The target was a bacterial conjugal transfer protein, or possibly one domain of it: MNYRKDERQWLLCPICKNKTRLQIRNDTELKNFPLFCPKCKQETLINVKQFNVSVIKEPDAKTQSR

The starting design was a 93-residue minibinder: PPLSLSEEEKRDLIMEMRQIVRQFIRAVDRGDGEIVLNNIEQIAEGFDYEIARAMARMARRVRRAGAVRSPEKFKRILLDVYEEHRREIMAVQ

Predicted complex (target, then binder):
């Protein structure tokens, strides 16, 4: 069954909602993946499972202060 | 794969790989090399051709060198592949 290869979705930046350069499938599982958005230049740490993207809280990011 | 890239596209592809490598180096320094390698292998095909090619090269070299639990070797491979990516992008018409 190879139909999963045809069901890719663009990973959207959790901050600005623009497409990133990464497509994922339903079976893509990422843990603590450091996502970079080429549009807004923000870095986020994410988990991905079954098309669900969760942002992991940054432990001590000074950049979050603005 | 495109036979030509605009200057903006080249800059974006180089900058994105640089940021990916920077983030992977931080994680490798924290002892997360196995997680980094698994992520690379999960996502390489999901990027554009140029980034996917670099990601696959990283994974192949880390495994061939047995570098998953050797942070210094892992980081050297990441930096080498970034530099190759940069040169290859700059050479596109």
């Amino acid at each position: 069954m190879n139909y999963r290869k045809d069901e890719r979705q663009w990973l959207l930046c959790p901050i600005c909602k623009n497409k990133t350069r990464l497509q994922i499938r339903n079976d893509t599982e990422l843990k603590n993946f450091p996502l970079f958005c080429p549009k807004c230049k923000q870095e986020t740490l994410i988990n991905v499972k079954q098309f669900n993207v969760s942002v992991i809280k940054e432990p001590d990011a000074k950049t979050q202060s603005r | 794969p495109p036979l030509s890239l605009s200057e903006e596209e080249k800059r974006d592809l180089i900058m994105e790989m640089r940021q990916i490598v920077r983030q992977f180096i931080r994680a490798v320094d924290r002892g997360d090399g196995e997680i980094v390698l698994n992520n690379i292998e999960q996502i390489a095909e999901g990027f554009d051709y140029e980034i996917a090619r670099a990601m696959a090269r990283m994974a192949r070299r880390v495994r061939r060198a047995g570098a998953v639990r050797s942070p210094e070797k892992f980081k050297r491979i990441l930096l080498d592949v970034y530099e190759e990516h940069r040169r290859e992008i700059m050479a596109v018409q």

The site combined target strands, carrying L30, K31, F33, P34, F36 and E43, with loops carrying R8, R21, L22, Q23 and R25. The binder's first helix lay against target F33, P34 and F36 and formed salt bridges with R21 and E43. Its second helix covered target L22, L30 and F33, and the loop that followed rested against target R21. Structures and outcomes alike were computed rather than measured, so everything said here about binding is a prediction. Each trial edited the best design so far, the incumbent, and was compared with it.

Trial 1 tested E16→W/N39→V. Binder E16, in the first helix, had formed a salt bridge with target R21, while N39, in the second, had touched target L30 and F33 and hydrogen-bonded to the K31 backbone. The pair was computed to be strongly unfavorable. The variant could not be placed reliably on the target, possibly because both polar interactions had been removed.

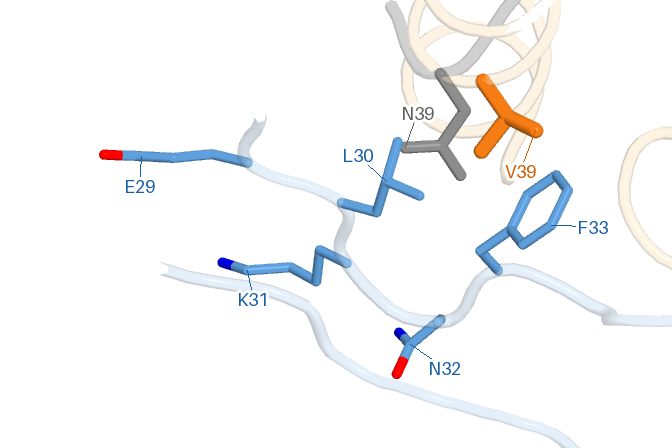
N39→V overlaid on the earlier pose, with the old side chain in gray, the new one in orange and target residues, including L30, K31 and F33, in blue. These views use one predicted model apiece and draw its polar contacts as dashes; some don't hold up in repeat predictions, and the text doesn't count them.

In trial 2, E16→D/G46→I shortened the partner of target R21 and replaced the glycine ending the second helix, whose backbone had hydrogen-bonded to that of target Q23. The modelled interface deteriorated. No dependable binding position emerged; aspartate may have lacked reach, or isoleucine may have crowded the target loop.

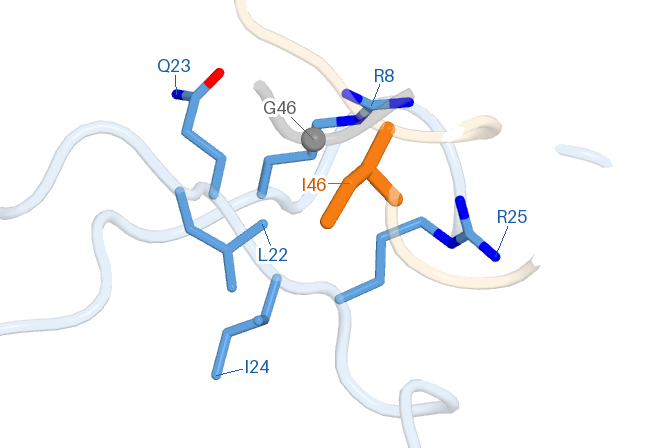
G46→I overlaid on the earlier pose, beside target R8, Q23 and R25.

Trial 3 made the single edit Q19→I, at a first-helix position that had leaned on target F36. It was computed to be favorable, and the variant became the incumbent. I19 touched target F36 and E43. Elsewhere, binder D12 and R22 gained salt bridges to target K41 and E43, respectively, and binder F47 reached target F33. A nonpolar side chain probably suited the F36 ring better than an amide did.

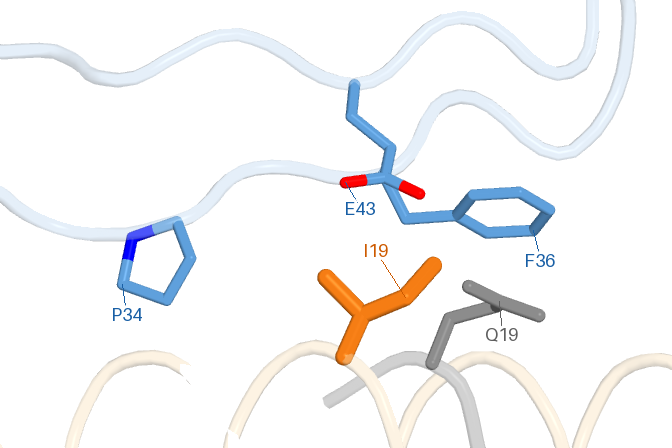
Q19→I with target P34, F36 and E43.

Trial 4 introduced E16→W/G46→W, where the glutamate had contacted target R21 and F36 and the glycine had bonded to the target Q23 backbone. The result was computed to be unfavorable. W16 touched target L35 and F36 and hydrogen-bonded to the P34 backbone, while W46 lay against target R8 and R25. These contacts apparently did not compensate for losing the R21 salt bridge, the Q23 bond and the bridge from binder R22 to target E43.

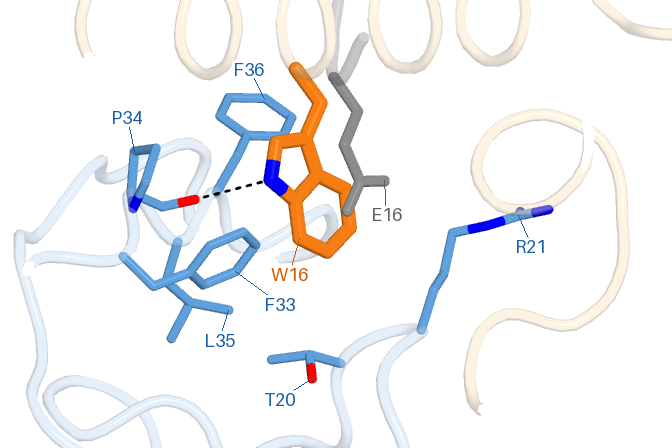
E16→W with target R21, P34, L35 and F36.

Trial 5, Q42→H/G46→L, changed two second-helix residues that had hydrogen-bonded to the target backbone, at E29 and Q23 respectively. The modelled interface deteriorated. L46 kept its bond and rested on target Q23, but H42 made no lasting contact, and binder I35 and N39 lost their packing against target K31 and L30. The second helix may have sat less snugly.

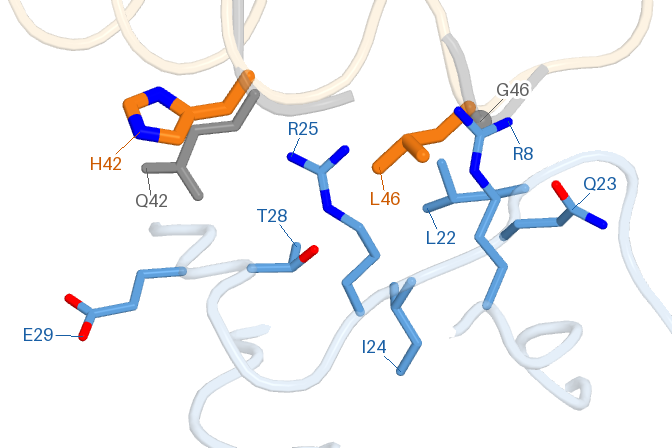
Q42→H/G46→L with target Q23, R25 and E29.

Trial 6 applied I43→A/F47→M. I43, in the second helix, had touched target L22, L30 and F33, and the loop residue F47 had touched target R21, L22 and F33. The modelled interface improved greatly, and both edits were carried forward. A43 retained only target F33, and M47 only R21 and L22. Binder F24 also lost target F33, and D48 its salt bridge to target R21. However, binder N38 gained a hydrogen bond to the target E29 backbone, Q42 reached target L30, and E45 paired with target R25. Reduced bulk may have let the second helix settle closer, although neither edit was tested alone.

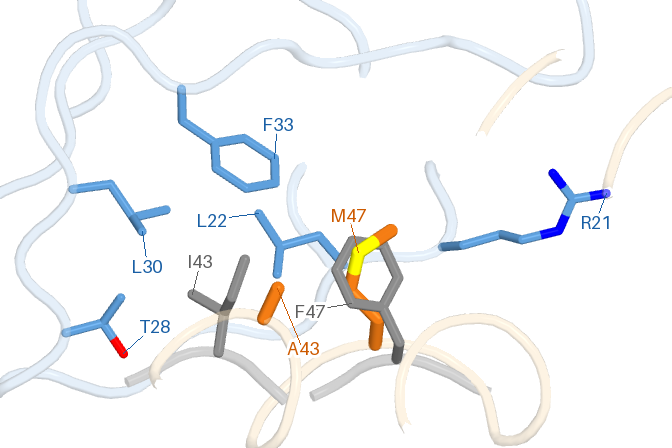
I43→A/F47→M with target R21, L22, L30 and F33.

In trial 7, I19→E/G46→Y replaced the isoleucine against target F36 and E43 and the glycine bonded to target Q23. The combination was computed to be highly unfavorable. Y46 preserved the backbone bond and added a hydrogen bond to target R25. E19 still touched target F36 but brought its negative charge close to E43, so repulsion was a plausible cause, as was the tyrosine's bulk.

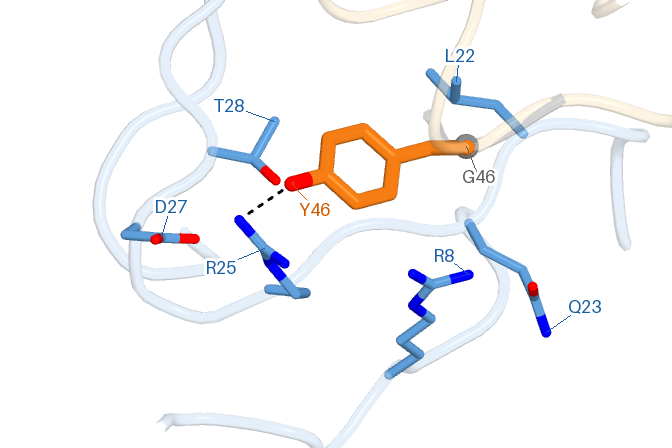
G46→Y with target R8, Q23 and R25.

Trial 8 edited the binder loop with M47→F/D48→E. M47 had contacted target R21 and L22, and D48 had lain against R21, their backbones hydrogen-bonded. The modelled interface improved, making this variant the incumbent. The restored F47 and binder F24 both regained target F33, while E48 kept the R21 contacts and reached target W10. Aromatic packing, the longer acidic side chain or both probably outweighed the loss of two polar links, from binder E8 to target K41 and from binder N38 to target E29.

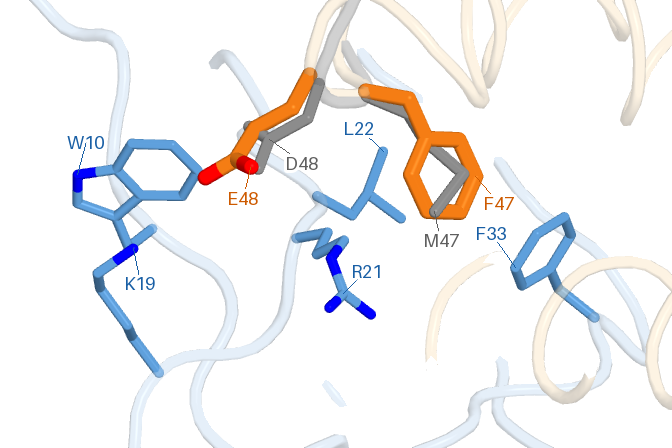
M47→F/D48→E with target W10, R21, L22 and F33.

Trial 9 tested L13→I/E16→R in the first helix, where L13 had touched target R21 and E16 had paired with its charge. The modelled interface deteriorated sharply, and the binder's placement became uncertain. Setting one arginine against another was a likely cause, though the isoleucine may have contributed.

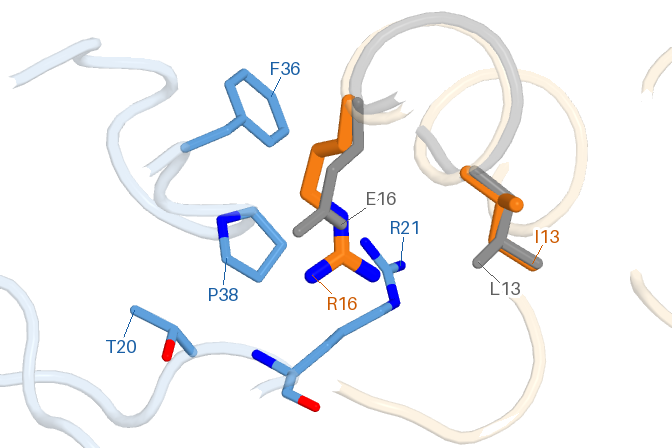
L13→I/E16→R overlaid on the earlier pose, near target R21 and F36.

Trial 10 made the edit R30→K at a first-helix position with no persistent target contact. The modelled interface was essentially unchanged, and the incumbent stayed. The lysine did not engage the target either, consistent with a charge-preserving exchange outside the interface.

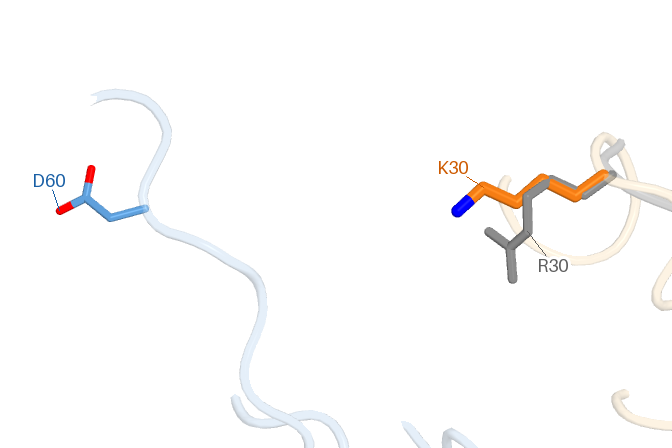
R30→K with target D60.

Trial 11 combined R26→W/G46→Y; R26, in the first helix, had rested on target D60, and G46 had bonded to target Q23. The edits were computed to be strongly unfavorable. W26 found no stable partner. Y46 kept the backbone bond, touched target R8, Q23, R25 and T28, and hydrogen-bonded to R25 and D27, but binder E45 lost its salt bridge to R25. The tyrosine may have gained its contacts at the expense of a more useful one.

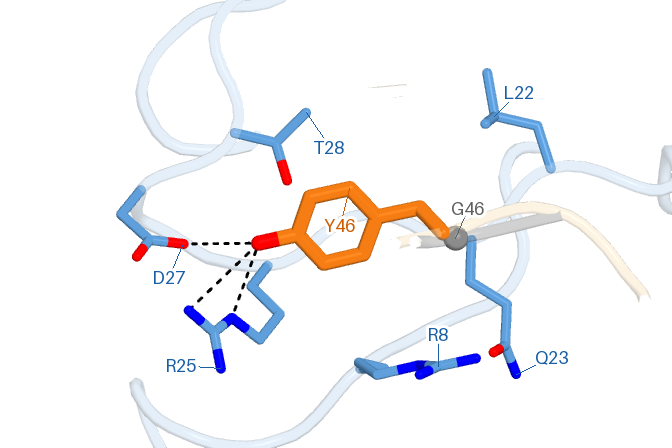
G46→Y with target R8, Q23, R25, D27 and T28.

In trial 12, N39→Y/G46→Q altered the residues bonded to the target backbone at K31 and Q23. A large deterioration of the modelled interface followed. The binder adopted a different pose, with Y39 touching target L22, Q23, T28 and L30 and bonding to the Q23 backbone, and Q46 lying against target R8 and Q23. The larger side chains presumably did not fit the earlier arrangement.

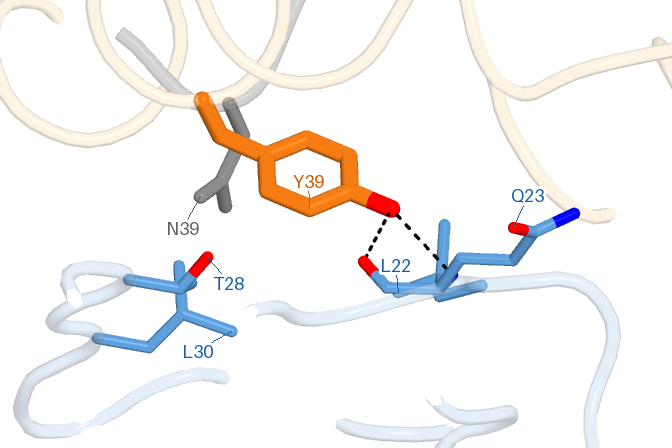
N39→Y with target L22, Q23, T28 and L30, with the old binder superimposed on the new pose.

Trial 13 introduced D12→P/A43→L. D12, in the first helix, had formed a salt bridge with target K41, and A43 had touched target F33. This pair was computed to be very unfavorable. P12 contacted target R21 instead, and L43 reached target L22, L30 and F33, while binder N39 lost F33. Proline may have strained the helix besides removing a charge, and leucine may have restored unwanted bulk.

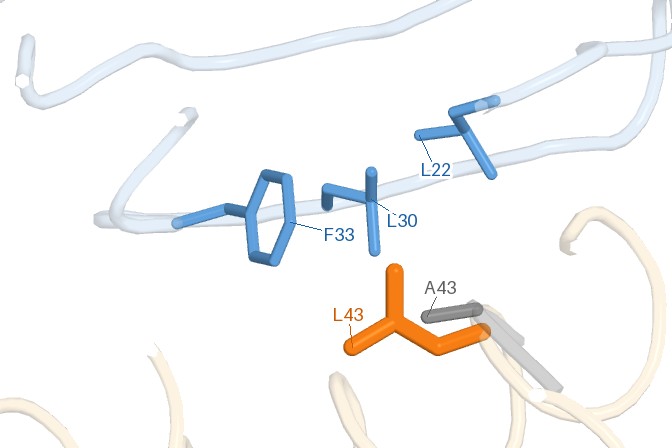
A43→L with target L22, L30 and F33.

Trial 14, I19→R/R26→Y, replaced the isoleucine on target F36 and E43 and the arginine on target D60. The net effect was computed to be about neutral, and neither edit was kept. R19 retained both contacts and formed a salt bridge with target E43, while Y26 touched target T63. Arginine's hydrocarbon stem may have stood in for isoleucine, with its charge suiting the nearby acid.

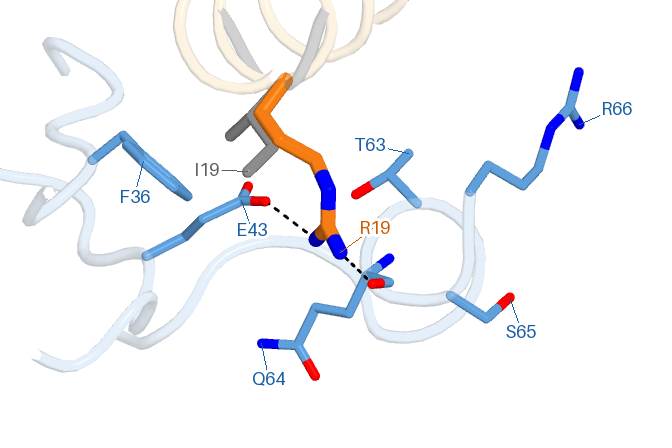
I19→R with target F36, E43 and T63.

Trial 15 shortened the same side chain against target F36 and E43 with I19→V. The modelled interface held about level, leaving the incumbent in place. V19 kept both contacts, suggesting that a smaller branched nonpolar residue was sufficient.

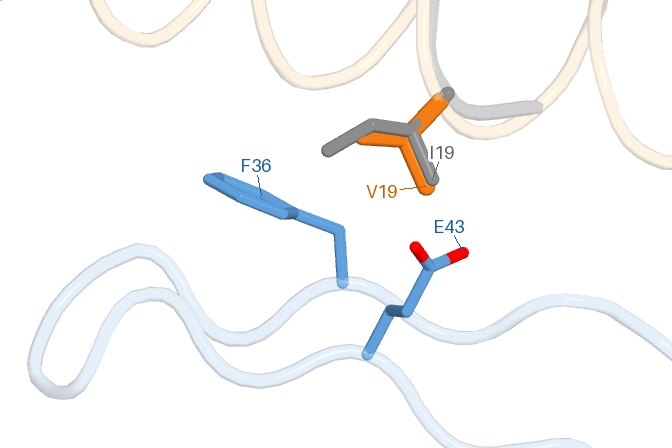
I19→V with target F36 and E43.

In trial 16, M15→V/E16→Y changed first-helix neighbors that had both touched target F36, with E16 also bridging to target R21. The modelled interface deteriorated. V15 made no sustained contact, and Y16 lay against target R21 and F36 without a salt bridge. Either loss could have mattered, as could the packing lost by binder L13, Q42 and E48.

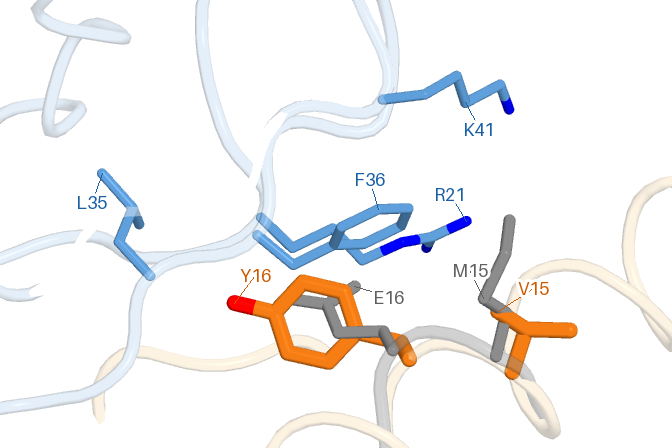
M15→V/E16→Y with target R21, F36 and K41.

Trial 17 tested E16→Y/I19→D, replacing the salt-bridge partner of target R21 and the isoleucine on target F36 and E43. The variant was computed to be markedly unfavorable. Y16 touched target R21 and F36, and D19 only F36; the pose shifted, and binder D12, L13 and M15 lost contacts. Because trial 16 shared E16→Y, the larger decline suggested that an acid near target E43 cost more than the valine at position 15 had.

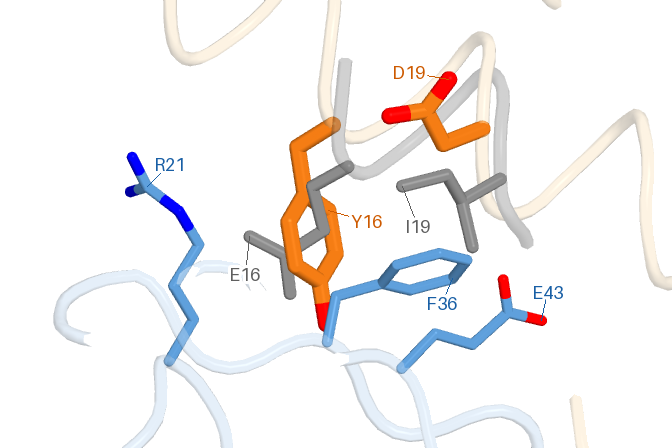
E16→Y/I19→D with target R21, F36 and E43.

Trial 18 applied F47→W/I51→Q. F47 had contacted target R21, L22 and F33, whereas I51, in the third helix, had no regular target contact. The modelled interface deteriorated. W47 kept the same partners and Q51 gained none, but binder F24 lost target F33. The larger ring may have displaced F24, or glutamine may have disturbed the binder's own packing; the contacts did not settle which.

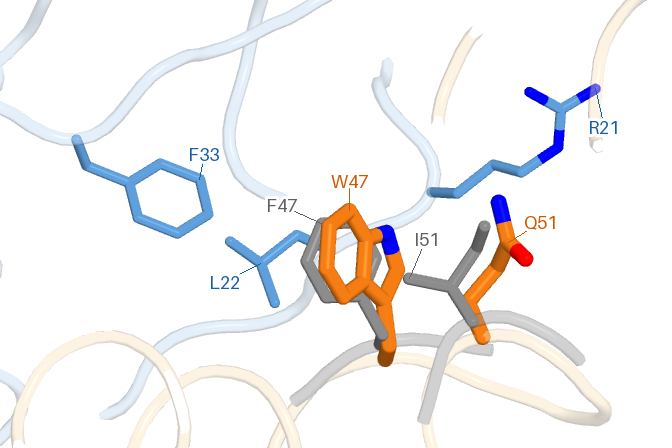
F47→W/I51→Q with target R21, L22 and F33.

Trial 19 made the edits I19→N/N39→L. I19 had rested on target F36 and E43, and N39 had touched target L30 and F33 while bonding to the K31 backbone. The edits were computed to be severely unfavorable, and no reliable complex was predicted. Lost nonpolar packing at position 19 and leucine's inability to make a side-chain hydrogen bond were both plausible reasons.

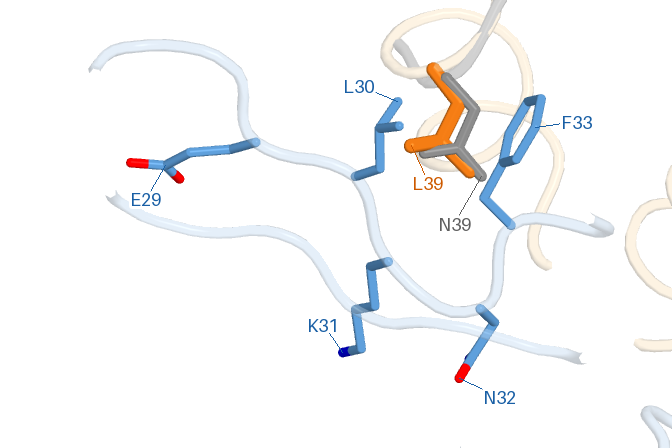
N39→L overlaid on the earlier pose, beside target L30, K31 and F33.

The best design overall was the incumbent from trial 8, which carried Q19→I/I43→A/D48→E and had a confidently modelled interface, greatly improved over the start: PPLSLSEEEKRDLIMEMRIIVRQFIRAVDRGDGEIVLNNIEQAAEGFEYEIARAMARMARRVRRAGAVRSPEKFKRILLDVYEEHRREIMAVQ

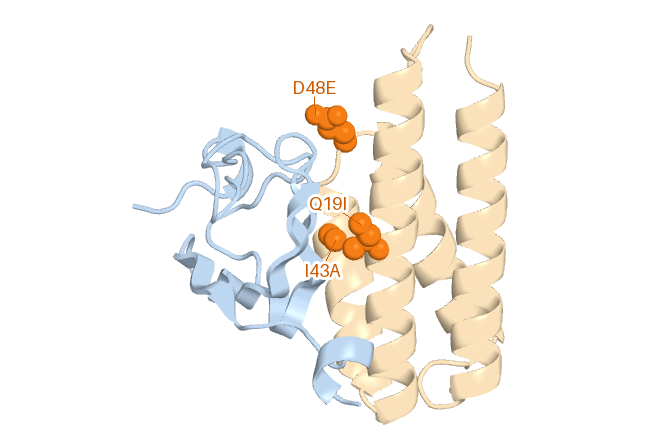
The whole final complex, with the target in pale blue, the binder in pale orange and the side chains that differ from the start as orange spheres.

The predictions favored a binder that covered target L22, L30, F33 and F36 while keeping polar links around them. At binder position 19, they favored isoleucine or valine against target F36, and tolerated arginine in one paired edit. Near target F33, the best combination was a small alanine at 43 with phenylalanines at 24 and 47, alongside a glutamate at 48 that reached target W10 and R21. Binder N39, Q42, G46 and E48 supplied hydrogen bonds to the target backbone. Charges were complementary, with binder D12, E16 and E45 facing target K41, R21 and R25, and binder R22 facing target E43.

The predictions disfavored every variant that replaced binder E16, N39 or G46, as well as those with an acid or asparagine at 19, proline at 12, leucine at 43 or tryptophan at 47. All of those edits came in pairs, so their individual costs remained uncertain. Overall, the predictions favored compact side chains along the second helix and matched charges over bulky residues that merely touched more of the target.